The starting design is a 70-residue helical minibinder directed at phosphoglycerate mutase from Actinomycetes. The target sequence may represent just one domain of the enzyme.

Target: MRLILVRHGQTPSNVAGELDTAVPGAPLTALGHRQADALPDALADEDVAGVYASVLTRTQLTAAPLAAARGLEVVVLDGLEEISAGDLEMRADDDAVAAYADTVAAWIDGDLAVEMPGGPDGHSFFDRYDAALATIAGAHPADATVVAFSHGAAIRTVAARHGGHADHRLLNTGAVVLEGSPAGWTVASWSLQPLGGAHLAGDTSHDVTGDPDPV

Starting binder: MEEIQYKLYKAAIEIKRRNDESFEEEMSEIIELIRDILDNSGDIEDFDEDDYIFFKILLNYAEQVLRERR

Backbone model:
């Protein structure tokens, strides 16, 4: 199958540089809504069989324009959530951001036993994310194209495990395309910029979950 | 609406994080405010479907967290 993983639109927490990872999640900014509204046209050549979002508000809001344009419902699915910041939740200081980024980098390097402070380890993260992708794959024909709205650090980490580049940024409404199945995914493409166009990128200087080196 | 949405979001997560003796009272105030917004949404200028989606999700979260505290 072709699985398009889209990072949610910009939130006030992205602008503030906050590690906002827990439910329910922040809303979108005005720019975030423009990013979301551009997705139906940006994906016009894709025959989308389904639209999924994590349990967080920002992914559901980002998914809504595409789903409406295609006559689909947004399927809210557990497991697509952002990598939990644990004790670092809602911090924006350099030490917290560096600790979050260092944990993510360790998982990408294969050190899955490293724990997020007060949070999960890499085994826990991959177990839930892989289960969510398997649920999506099981719900559609093998040749289907599906869009799933998820989060910057989560998408980058999963993509890196399947042959993506660990050092790539993923801006709000940027995307990674996976092809294959739960038995083996490969990264078919990585779009750093908003799918609606680079003019929608905005100020990314404080975006800590989409950047491999935020500090 | 974005400013109000973000402020209510931050208030709700802070009440949950503190988990102190004021939890039930403060969370109930958040719930009542969100319900009033939703009930009167037809009277609010520029209230759109995205605003409705956000407040419904936040309301469900706040109600669930309050129920689980009990």
């Amino acid at each position: 199958m072709r699985l398009i993983l889209v990072r949610h639109g910009q939130t006030p927490s992205n602008v503030a540089g906050e590690l906002d990872t827990a439910v329910p999640g922040a809303p979108l900014t005005a720019l975030g809504h423009r990013q979301a509204d551009a997705l139906p046209d940006a994906l016009a050549d894709e025959d989308v069989a389904g639209v999924y979002a994590s349990v967080l508000t920002r992914t559901q809001l980002t998914a809504a324009p595409l789903a409406a344009a295609r006559g689909l419902e947004v399927v809210v699915l557990d497991g697509l959530e952002e990598i939990s910041a644990g004790d670092l939740e809602m911090r924006a200081d350099d030490d917290a951001v560096a600790a979050y980024a260092d944990t993510v980098a360790a998982w990408i390097d294969g050190d899955l036993a490293v724990e997020m402070p007060g949070g999960p380890d890499g085994h826990s993260f991959f177990d839930r994310y892989d289960a969510a992708l398997a649920t999506i794959a099981g719900a559609h024909p093998a040749d289907a194209t599906v869009v799933a709205f998820s989060h910057g650090a989560a998408i980058r980490t999963v993509a890196a495990r399947h042959g993506g580049h660990a050092d790539h940024r993923l801006l709000n409404t940027g995307a990674v395309v996976l092809e294959g199945s739960p038995a083996g995914w490969t990264v078919a493409s990585w779009s750093l910029q908003p799918l609606g166009g680079a003019h929608l990128a905005g100020d990314t200087s404080h975006d800590v979950t989409g950047d491999p080196d935020p500090v | 609406m974005e400013e109000i949405q973000y402020k209510l979001y931050k208030a709700a997560i802070e009440i949950k994080r503190r988990n102190d003796e004021s939890f039930e009272e403060e969370m109930s105030e958040i719930i009542e405010l969100i319900r009033d917004i939703l009930d009167n949404s037809g009277d609010i200028e520029d209230f759109d479907e995205d605003d409705y989606i956000f407040f419904k999700i936040l309301l469900n979260y706040a109600e669930q967290v309050l129920r689980e505290r009990r």

All structures and effects on binding described here are computed, and none has been measured.

The binder meets the target with helices 1 and 3. Helix 1 lies mostly along target loops. Its Glu2 sits by the target's Thr29 and Ala30, Gln5 rests on target Pro27, and Tyr6 and Lys10 both reach target Glu18. Binder Tyr9 lies along target Asp20 and the Pro24 to Ala26 stretch, while binder Ile13 touches target Met90.

On helix 3, binder Asp50 meets target His33. The binder's Ile53, Phe54 and Ile57 cover a target helix bearing Thr57, Gln60 and Leu61, and binder Tyr61 rests on target Val23 and Pro24.

Mutations are always in the binder. Each mutant is made from, and compared with, the best design so far, called the parent.

## Mutant 1: Leu58 to Arg

For Leu58 to Arg, predicted binding is much lower. In the parent, this helix 3 leucine only grazes target Pro24, yet the mutant cannot be placed on the target with confidence. So light a contact hardly explains the loss. A long, charged side chain may be difficult to accommodate beside a nonpolar loop, or the leucine may help the binder's own helices fit together.

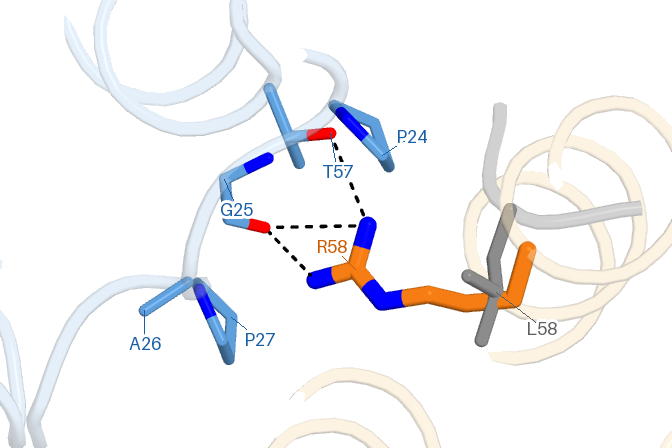
Leu58 to Arg near target Pro24, Pro27 and Thr57, with the old side chain in gray, the new one in orange and target residues in blue. Dashes in these pictures mark polar contacts in a single prediction; the text follows the consensus of the predictions, so the two can differ.

## Mutant 2: Gln5 to Phe and Phe54 to Val

Together, Gln5 to Phe and Phe54 to Val greatly reduce predicted engagement of the target. In the parent, both binder residues touch target Pro27, and Phe54 also reaches target Thr57 and Leu61, bridging a loop and a helix. The mutant has no reliable bound arrangement. Valine may be too short for that bridge, or a ring at position 5 may crowd the proline, and this pair cannot tell us which.

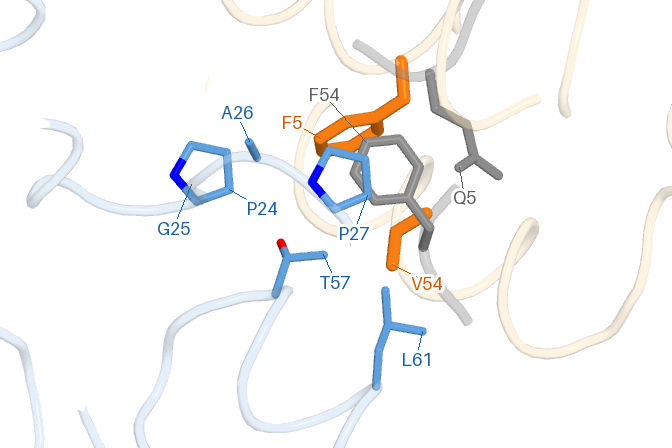
Gln5 to Phe and Phe54 to Val, with target Pro27, Thr57, Leu61 and nearby loop residues.

## Mutant 3: Tyr6 to Val and Leu58 to Phe

Tyr6 to Val with Leu58 to Phe is a probable impairment. Binder Tyr6 lies against the target's Pro12, Ala26 and Pro27 and hydrogen-bonds to its Glu18. Valine keeps the proline contacts, but it has no hydroxyl for Glu18 and no longer reaches Ala26. Binder Phe58 sits more fully against target Pro24 than leucine does, while binder Glu2 loses its hydrogen bond to the backbone of target Ala30. The lost polar contacts plausibly outweigh the added packing, though neither mutation is tested alone.

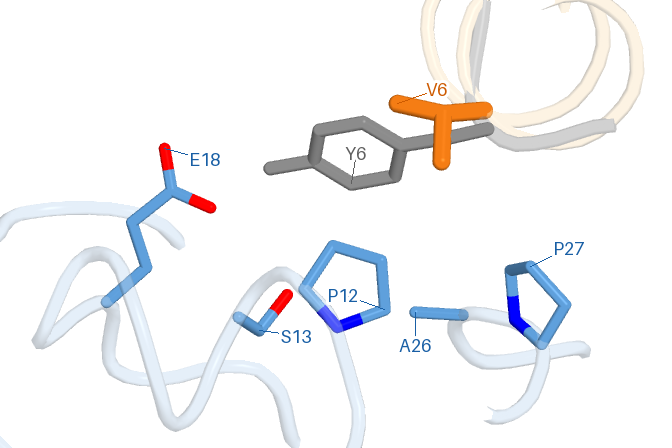
Tyr6 to Val among target Pro12, Glu18, Ala26 and Pro27.

## Mutant 4: Tyr6 to Val and Ile57 to Ser

The computed effect of Tyr6 to Val with Ile57 to Ser is strongly unfavorable. No dependable complex emerges. Besides removing the tyrosine that bonds to target Glu18, this pair puts a small polar residue where binder Ile57 covers target Thr57 and Gln60. Mutant 3 still docks with Val6, which casts suspicion on the serine, but the damage may come from weakening both helices at once.

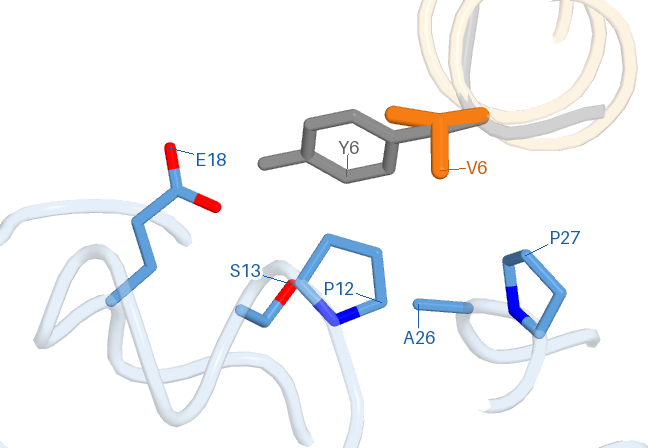
Tyr6 to Val, overlaid on the parent's pose, near target Pro12, Glu18 and Pro27.

## Mutant 5: Glu2 to Arg

Glu2 to Arg is likely a setback. The binder's glutamate rests on target Thr29 and hydrogen-bonds to the backbone of target Ala30. Arginine gives up both and instead touches and hydrogen-bonds to target His33. Elsewhere, binder Tyr9 and Lys10 pick up target Met90 and binder Leu58 settles on target Pro24, but binder Ile57 loses target Gln60.

Ala30 lies at the start of a target helix, where free backbone NH groups typically welcome a carboxylate. The new contacts apparently do not repay the loss of that arrangement.

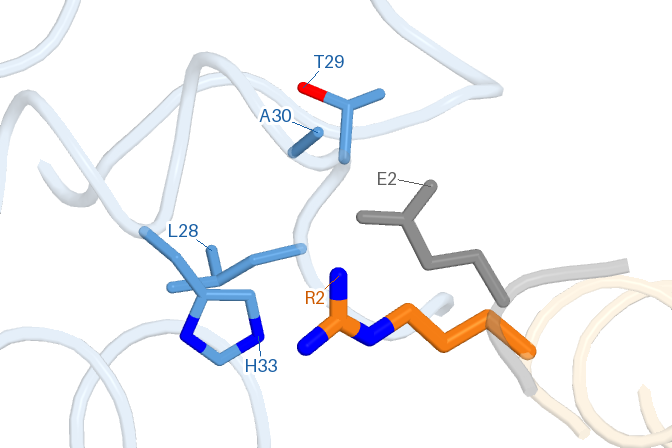
Glu2 to Arg beside target Thr29, Ala30 and His33.

## Mutant 6: Phe54 to Asn

For Phe54 to Asn, predicted binding falls sharply. The mutant finds no convincing position on the target, and this time a single change is responsible. The parent's ring fills the space between target Pro27, Thr57 and Leu61. Asparagine is smaller, and its amide would probably be shielded from water there with few hydrogen-bonding partners in return.

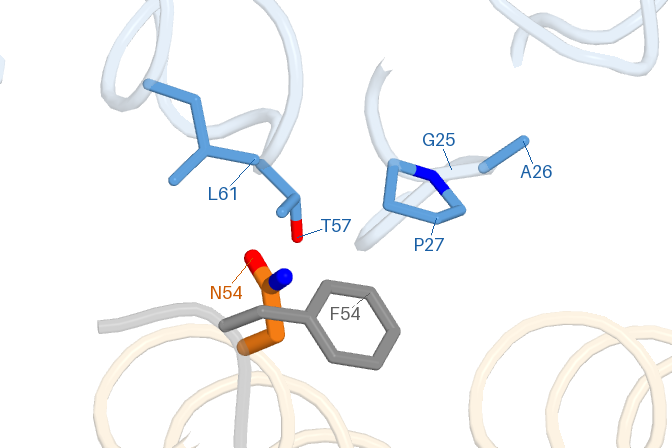
Phe54 to Asn between target Pro27, Thr57 and Leu61.

## Mutant 7: Phe54 to Met

Phe54 to Met leaves modelled engagement far below the parent's. Again the bound position is uncertain. Methionine is hydrophobic and fairly large, so nonpolar character alone seems insufficient at target Pro27, Thr57 and Leu61. Taken with the asparagine result, this suggests a need for the broad, rigid face of an aromatic ring, which stacks well on proline.

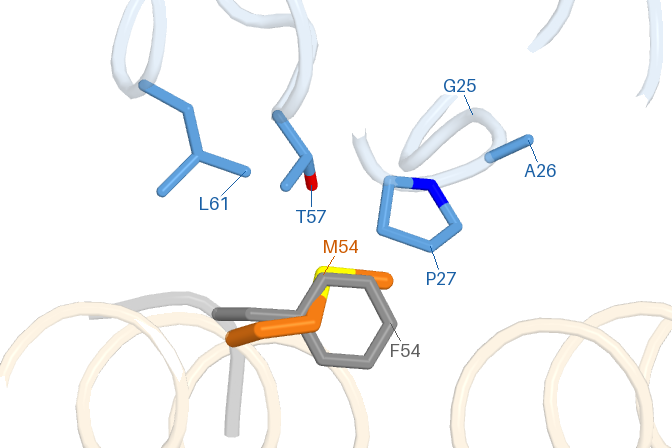
Phe54 to Met with target Pro27, Thr57 and Leu61.

## Mutant 8: Tyr9 to Arg and Phe54 to Met

Tyr9 to Arg with Phe54 to Met is probably a severe impairment. The parent's Tyr9 hydrogen-bonds to target Asp20 and lies along target Pro24, Gly25 and Ala26. Arginine could in principle pair with the aspartate, but there is no trustworthy complex to inspect. Since Met54 alone has the same effect, we learn little about Arg9.

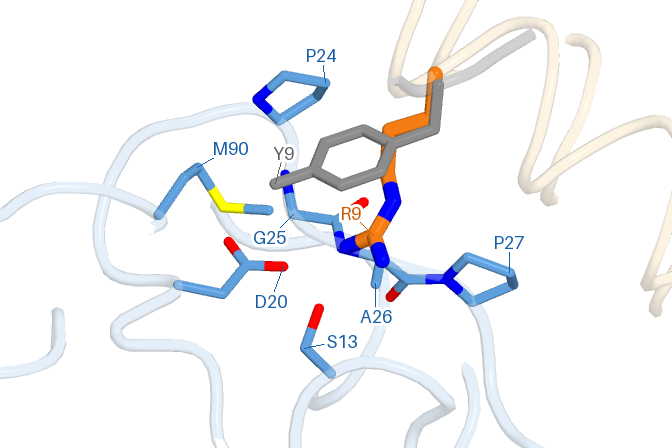
Tyr9 to Arg, overlaid on the parent's pose, near target Asp20, Pro24, Gly25 and Ala26.

## Mutant 9: Ile57 to Leu

The predicted effect of Ile57 to Leu is favorable. Both side chains contact target Thr57 and Gln60, so the contacts do not explain the gain. Leucine branches farther from the backbone and generally suits a helix better than isoleucine, which may allow a more comfortable fit on the same surface. This mutant becomes the parent.

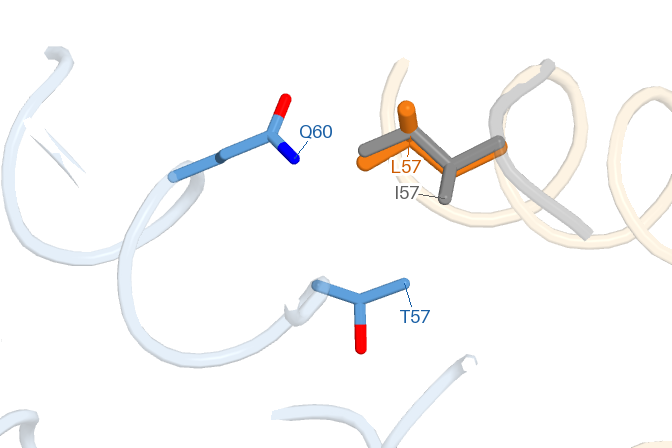
Ile57 to Leu against target Thr57 and Gln60.

## Mutant 10: Phe54 to Met and Leu58 to Ile

Phe54 to Met with Leu58 to Ile is likely a major setback. The parent's ring on target Pro27, Thr57 and Leu61 is replaced, along with the leucine that skims target Pro24, and the binder can no longer be confidently placed. This repeats the result for Met54 alone, now with Leu57 present. Ile58 does not rescue it, and its own effect remains unknown.

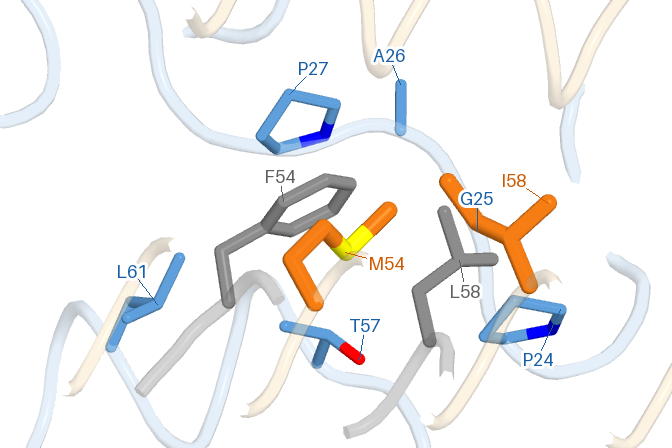
Phe54 to Met and Leu58 to Ile near target Pro24, Pro27, Thr57 and Leu61.

## Mutant 11: Lys7 to Ala

For Lys7 to Ala, predicted binding is lower. Neither residue at this helix 1 position makes a lasting contact with the target, yet the interface shifts. Binder Asp50 loses target His33, hydrogen bond included, and binder Leu61-facing Ile53 no longer touches the target there. Binder Tyr9 gains target Met90, and binder Leu58 gains target Pro24. The effect appears indirect, perhaps through how the binder's helices sit together. The parent keeps Lys7.

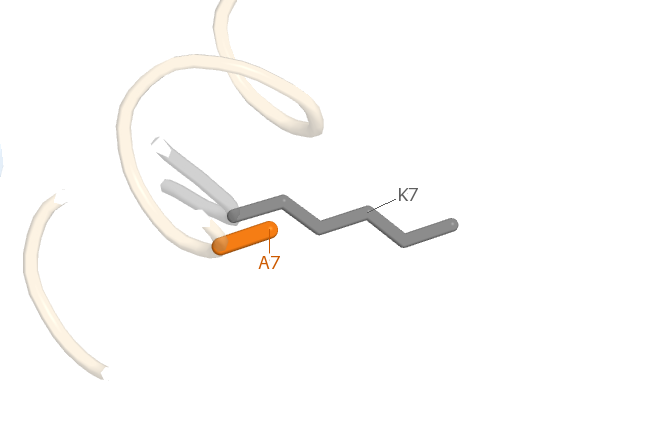
Lys7 to Ala, with no target residue close enough to be drawn.

## Mutant 12: Glu2 to Gln

Glu2 to Gln markedly reduces predicted engagement. Glutamine has nearly the shape of glutamate but no charge. It loses the hydrogen bond to the backbone of target Ala30 and only brushes target Pro12 and Pro27 through Ala30. A new hydrogen bond from binder Tyr9 to the backbone of target Ala22, and closer contact of binder Leu58 with target Pro24, do not compensate. With both arginine and glutamine faring poorly, the negative charge seems to be what secures this end of helix 1.

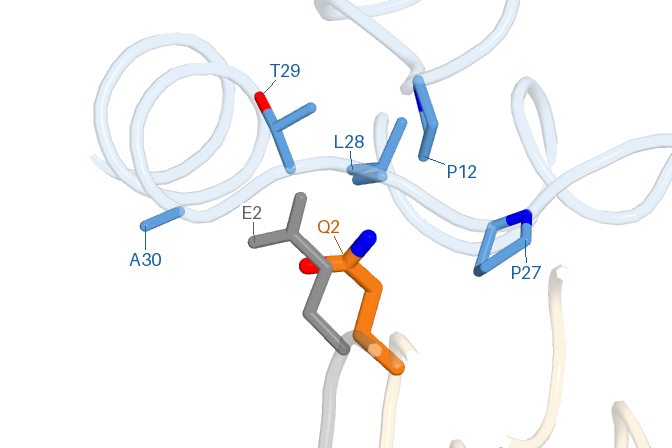
Glu2 to Gln near target Pro12, Pro27, Leu28, Thr29 and Ala30.

## Mutant 13: Tyr61 to Trp

Tyr61 to Trp is a probable improvement. The binder's tyrosine touches target Val23 and Pro24, whereas tryptophan in this model rests on Pro24 alone. Binder Tyr9 also extends its contact to target Pro27. The larger ring may cover the proline better and help seat the loop between the binder's helices, so the quality of a contact may matter more than the number of neighbors. Trp61 joins Leu57 in the parent.

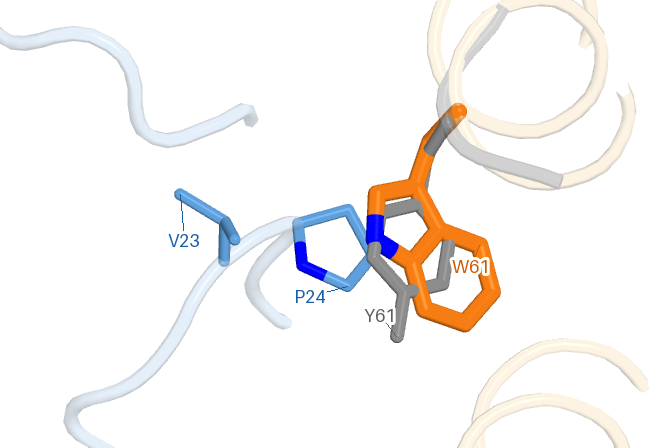
Tyr61 to Trp beside target Val23 and Pro24.

## Mutant 14: Arg17 to Asn

The computed effect of Arg17 to Asn is unfavorable. Neither side chain touches the target consistently, and no other contact changes, so the contacts offer no explanation. Asparagine is a poorer helix former and may unsettle helix 1. The arginine might also feel a longer-range attraction to nearby target Glu89.

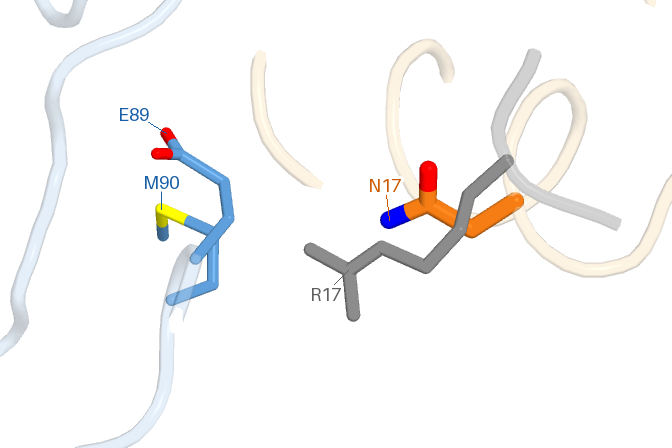
Arg17 to Asn near target Glu89 and Met90.

## Mutant 15: Tyr9 to Met

Tyr9 to Met is likely a large setback. The tyrosine spans target Asp20 and Pro24 through Pro27, while methionine keeps only Gly25 and Ala26. Binder Ile13 also loses target Met90 and binder Glu2 loses its packing against target Ala30, although binder Leu58 gains target Pro24. Tyrosine probably suits this loop by offering both a flat surface and a hydroxyl for Asp20. Methionine offers neither.

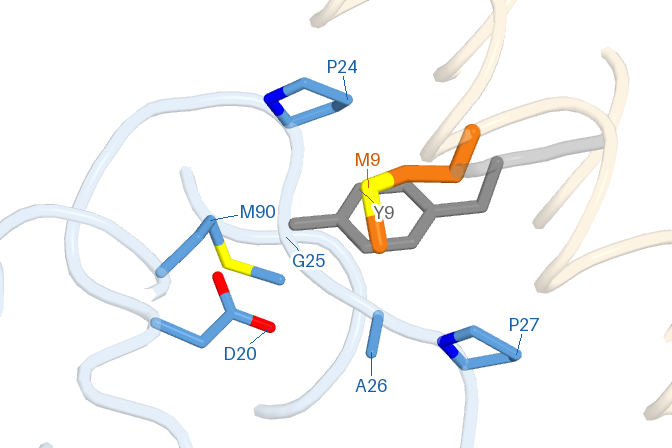
Tyr9 to Met along target Asp20, Pro24 through Pro27, and Met90.

## Mutant 16: Leu57 to Val

For Leu57 to Val, predicted binding is far lower. The shorter side chain still touches target Thr57 but falls short of Gln60. Binder Phe54 loses target Leu61, which binder Asp50 now contacts, and binder Tyr9 loses target Pro27. The order at this position is leucine, then isoleucine, then valine, consistent with a need for reach and a cost to branching next to the backbone.

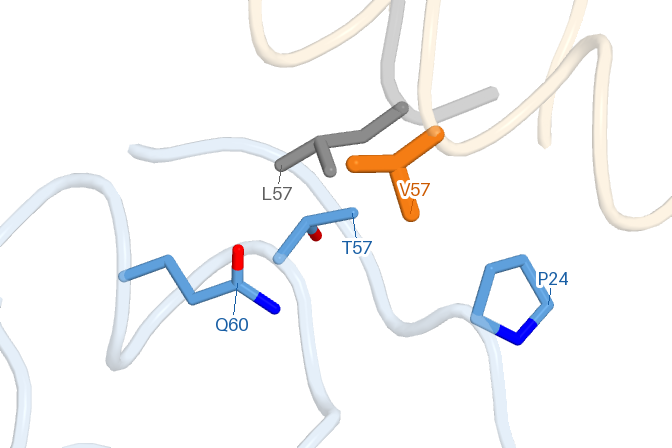
Leu57 to Val with target Pro24, Thr57 and Gln60.

## Mutant 17: Asp43 to Glu and Ile53 to Leu

Asp43 to Glu with Ile53 to Leu improves predicted engagement. Position 43, on helix 2, has no persistent target contact with either residue. At position 53, leucine touches target Leu61 just as isoleucine does. The only contact change is that binder Glu2 no longer packs against target Ala30, which does not account for a gain. Both new residues favor helices more than those they replace, but neither can be credited separately. Both are kept.

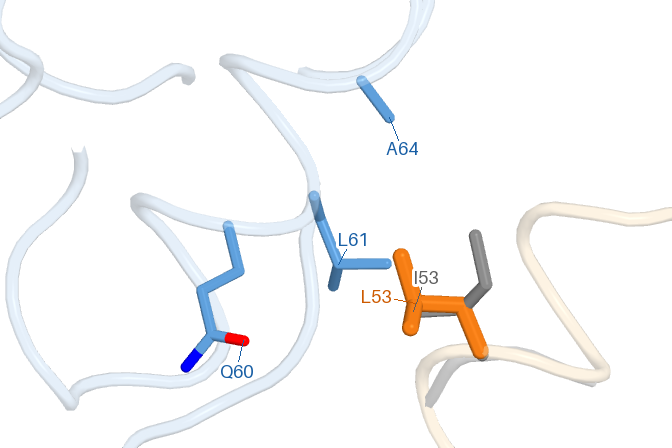
Ile53 to Leu near target Gln60, Leu61 and Ala64.

## The resulting design

Mutant 17 is the best design overall. It carries Asp43 to Glu, Ile53 to Leu, Ile57 to Leu and Tyr61 to Trp. Its predicted binding is far better than that of the starting design, and its interface is modelled with confidence.

Final binder: MEEIQYKLYKAAIEIKRRNDESFEEEMSEIIELIRDILDNSGEIEDFDEDDYLFFKLLLNWAEQVLRERR

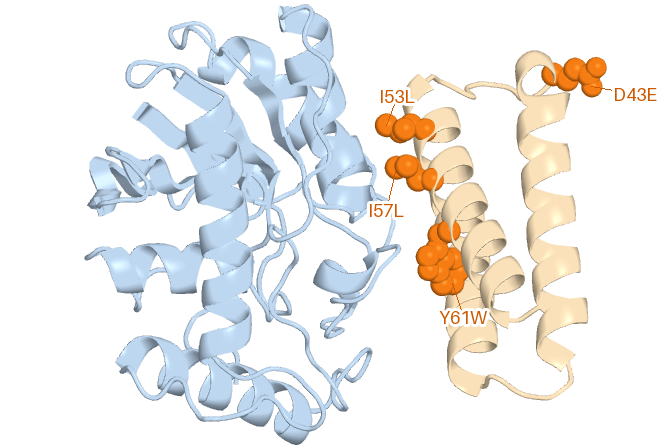
The final complex, with the target in pale blue, the binder in pale orange and side chains that differ from the start as orange spheres.

## What this target wants

On helix 1, the predictions favor glutamate at position 2 for the backbone of target Ala30, and tyrosine at position 9 for target Asp20 and the loop from Pro24 to Pro27. Binder Tyr6 and Lys10 hold target Glu18 through a hydrogen bond and a salt bridge, though neither is tested alone.

On helix 3, they favor phenylalanine at position 54 between target Pro27, Thr57 and Leu61, and leucine at position 57 across target Thr57 and Gln60. They also favor tryptophan at position 61, which touches both target Val23 and Pro24 in the final model. Leucine at position 53 suits target Leu61, with evidence only in combination with Glu43. Binder Asp50 touches target His33 but ends up near the like charge of target Asp37, an untested concern.

The predictions argue against removing the charge at position 2, replacing the rings at 9 or 54, shortening 57, or placing arginine at 58. They also favor retaining Lys7 and Arg17, despite their lack of steady target contact. Overall, they favor preserving the acidic and aromatic anchors while making modest changes to the hydrophobic face of helix 3.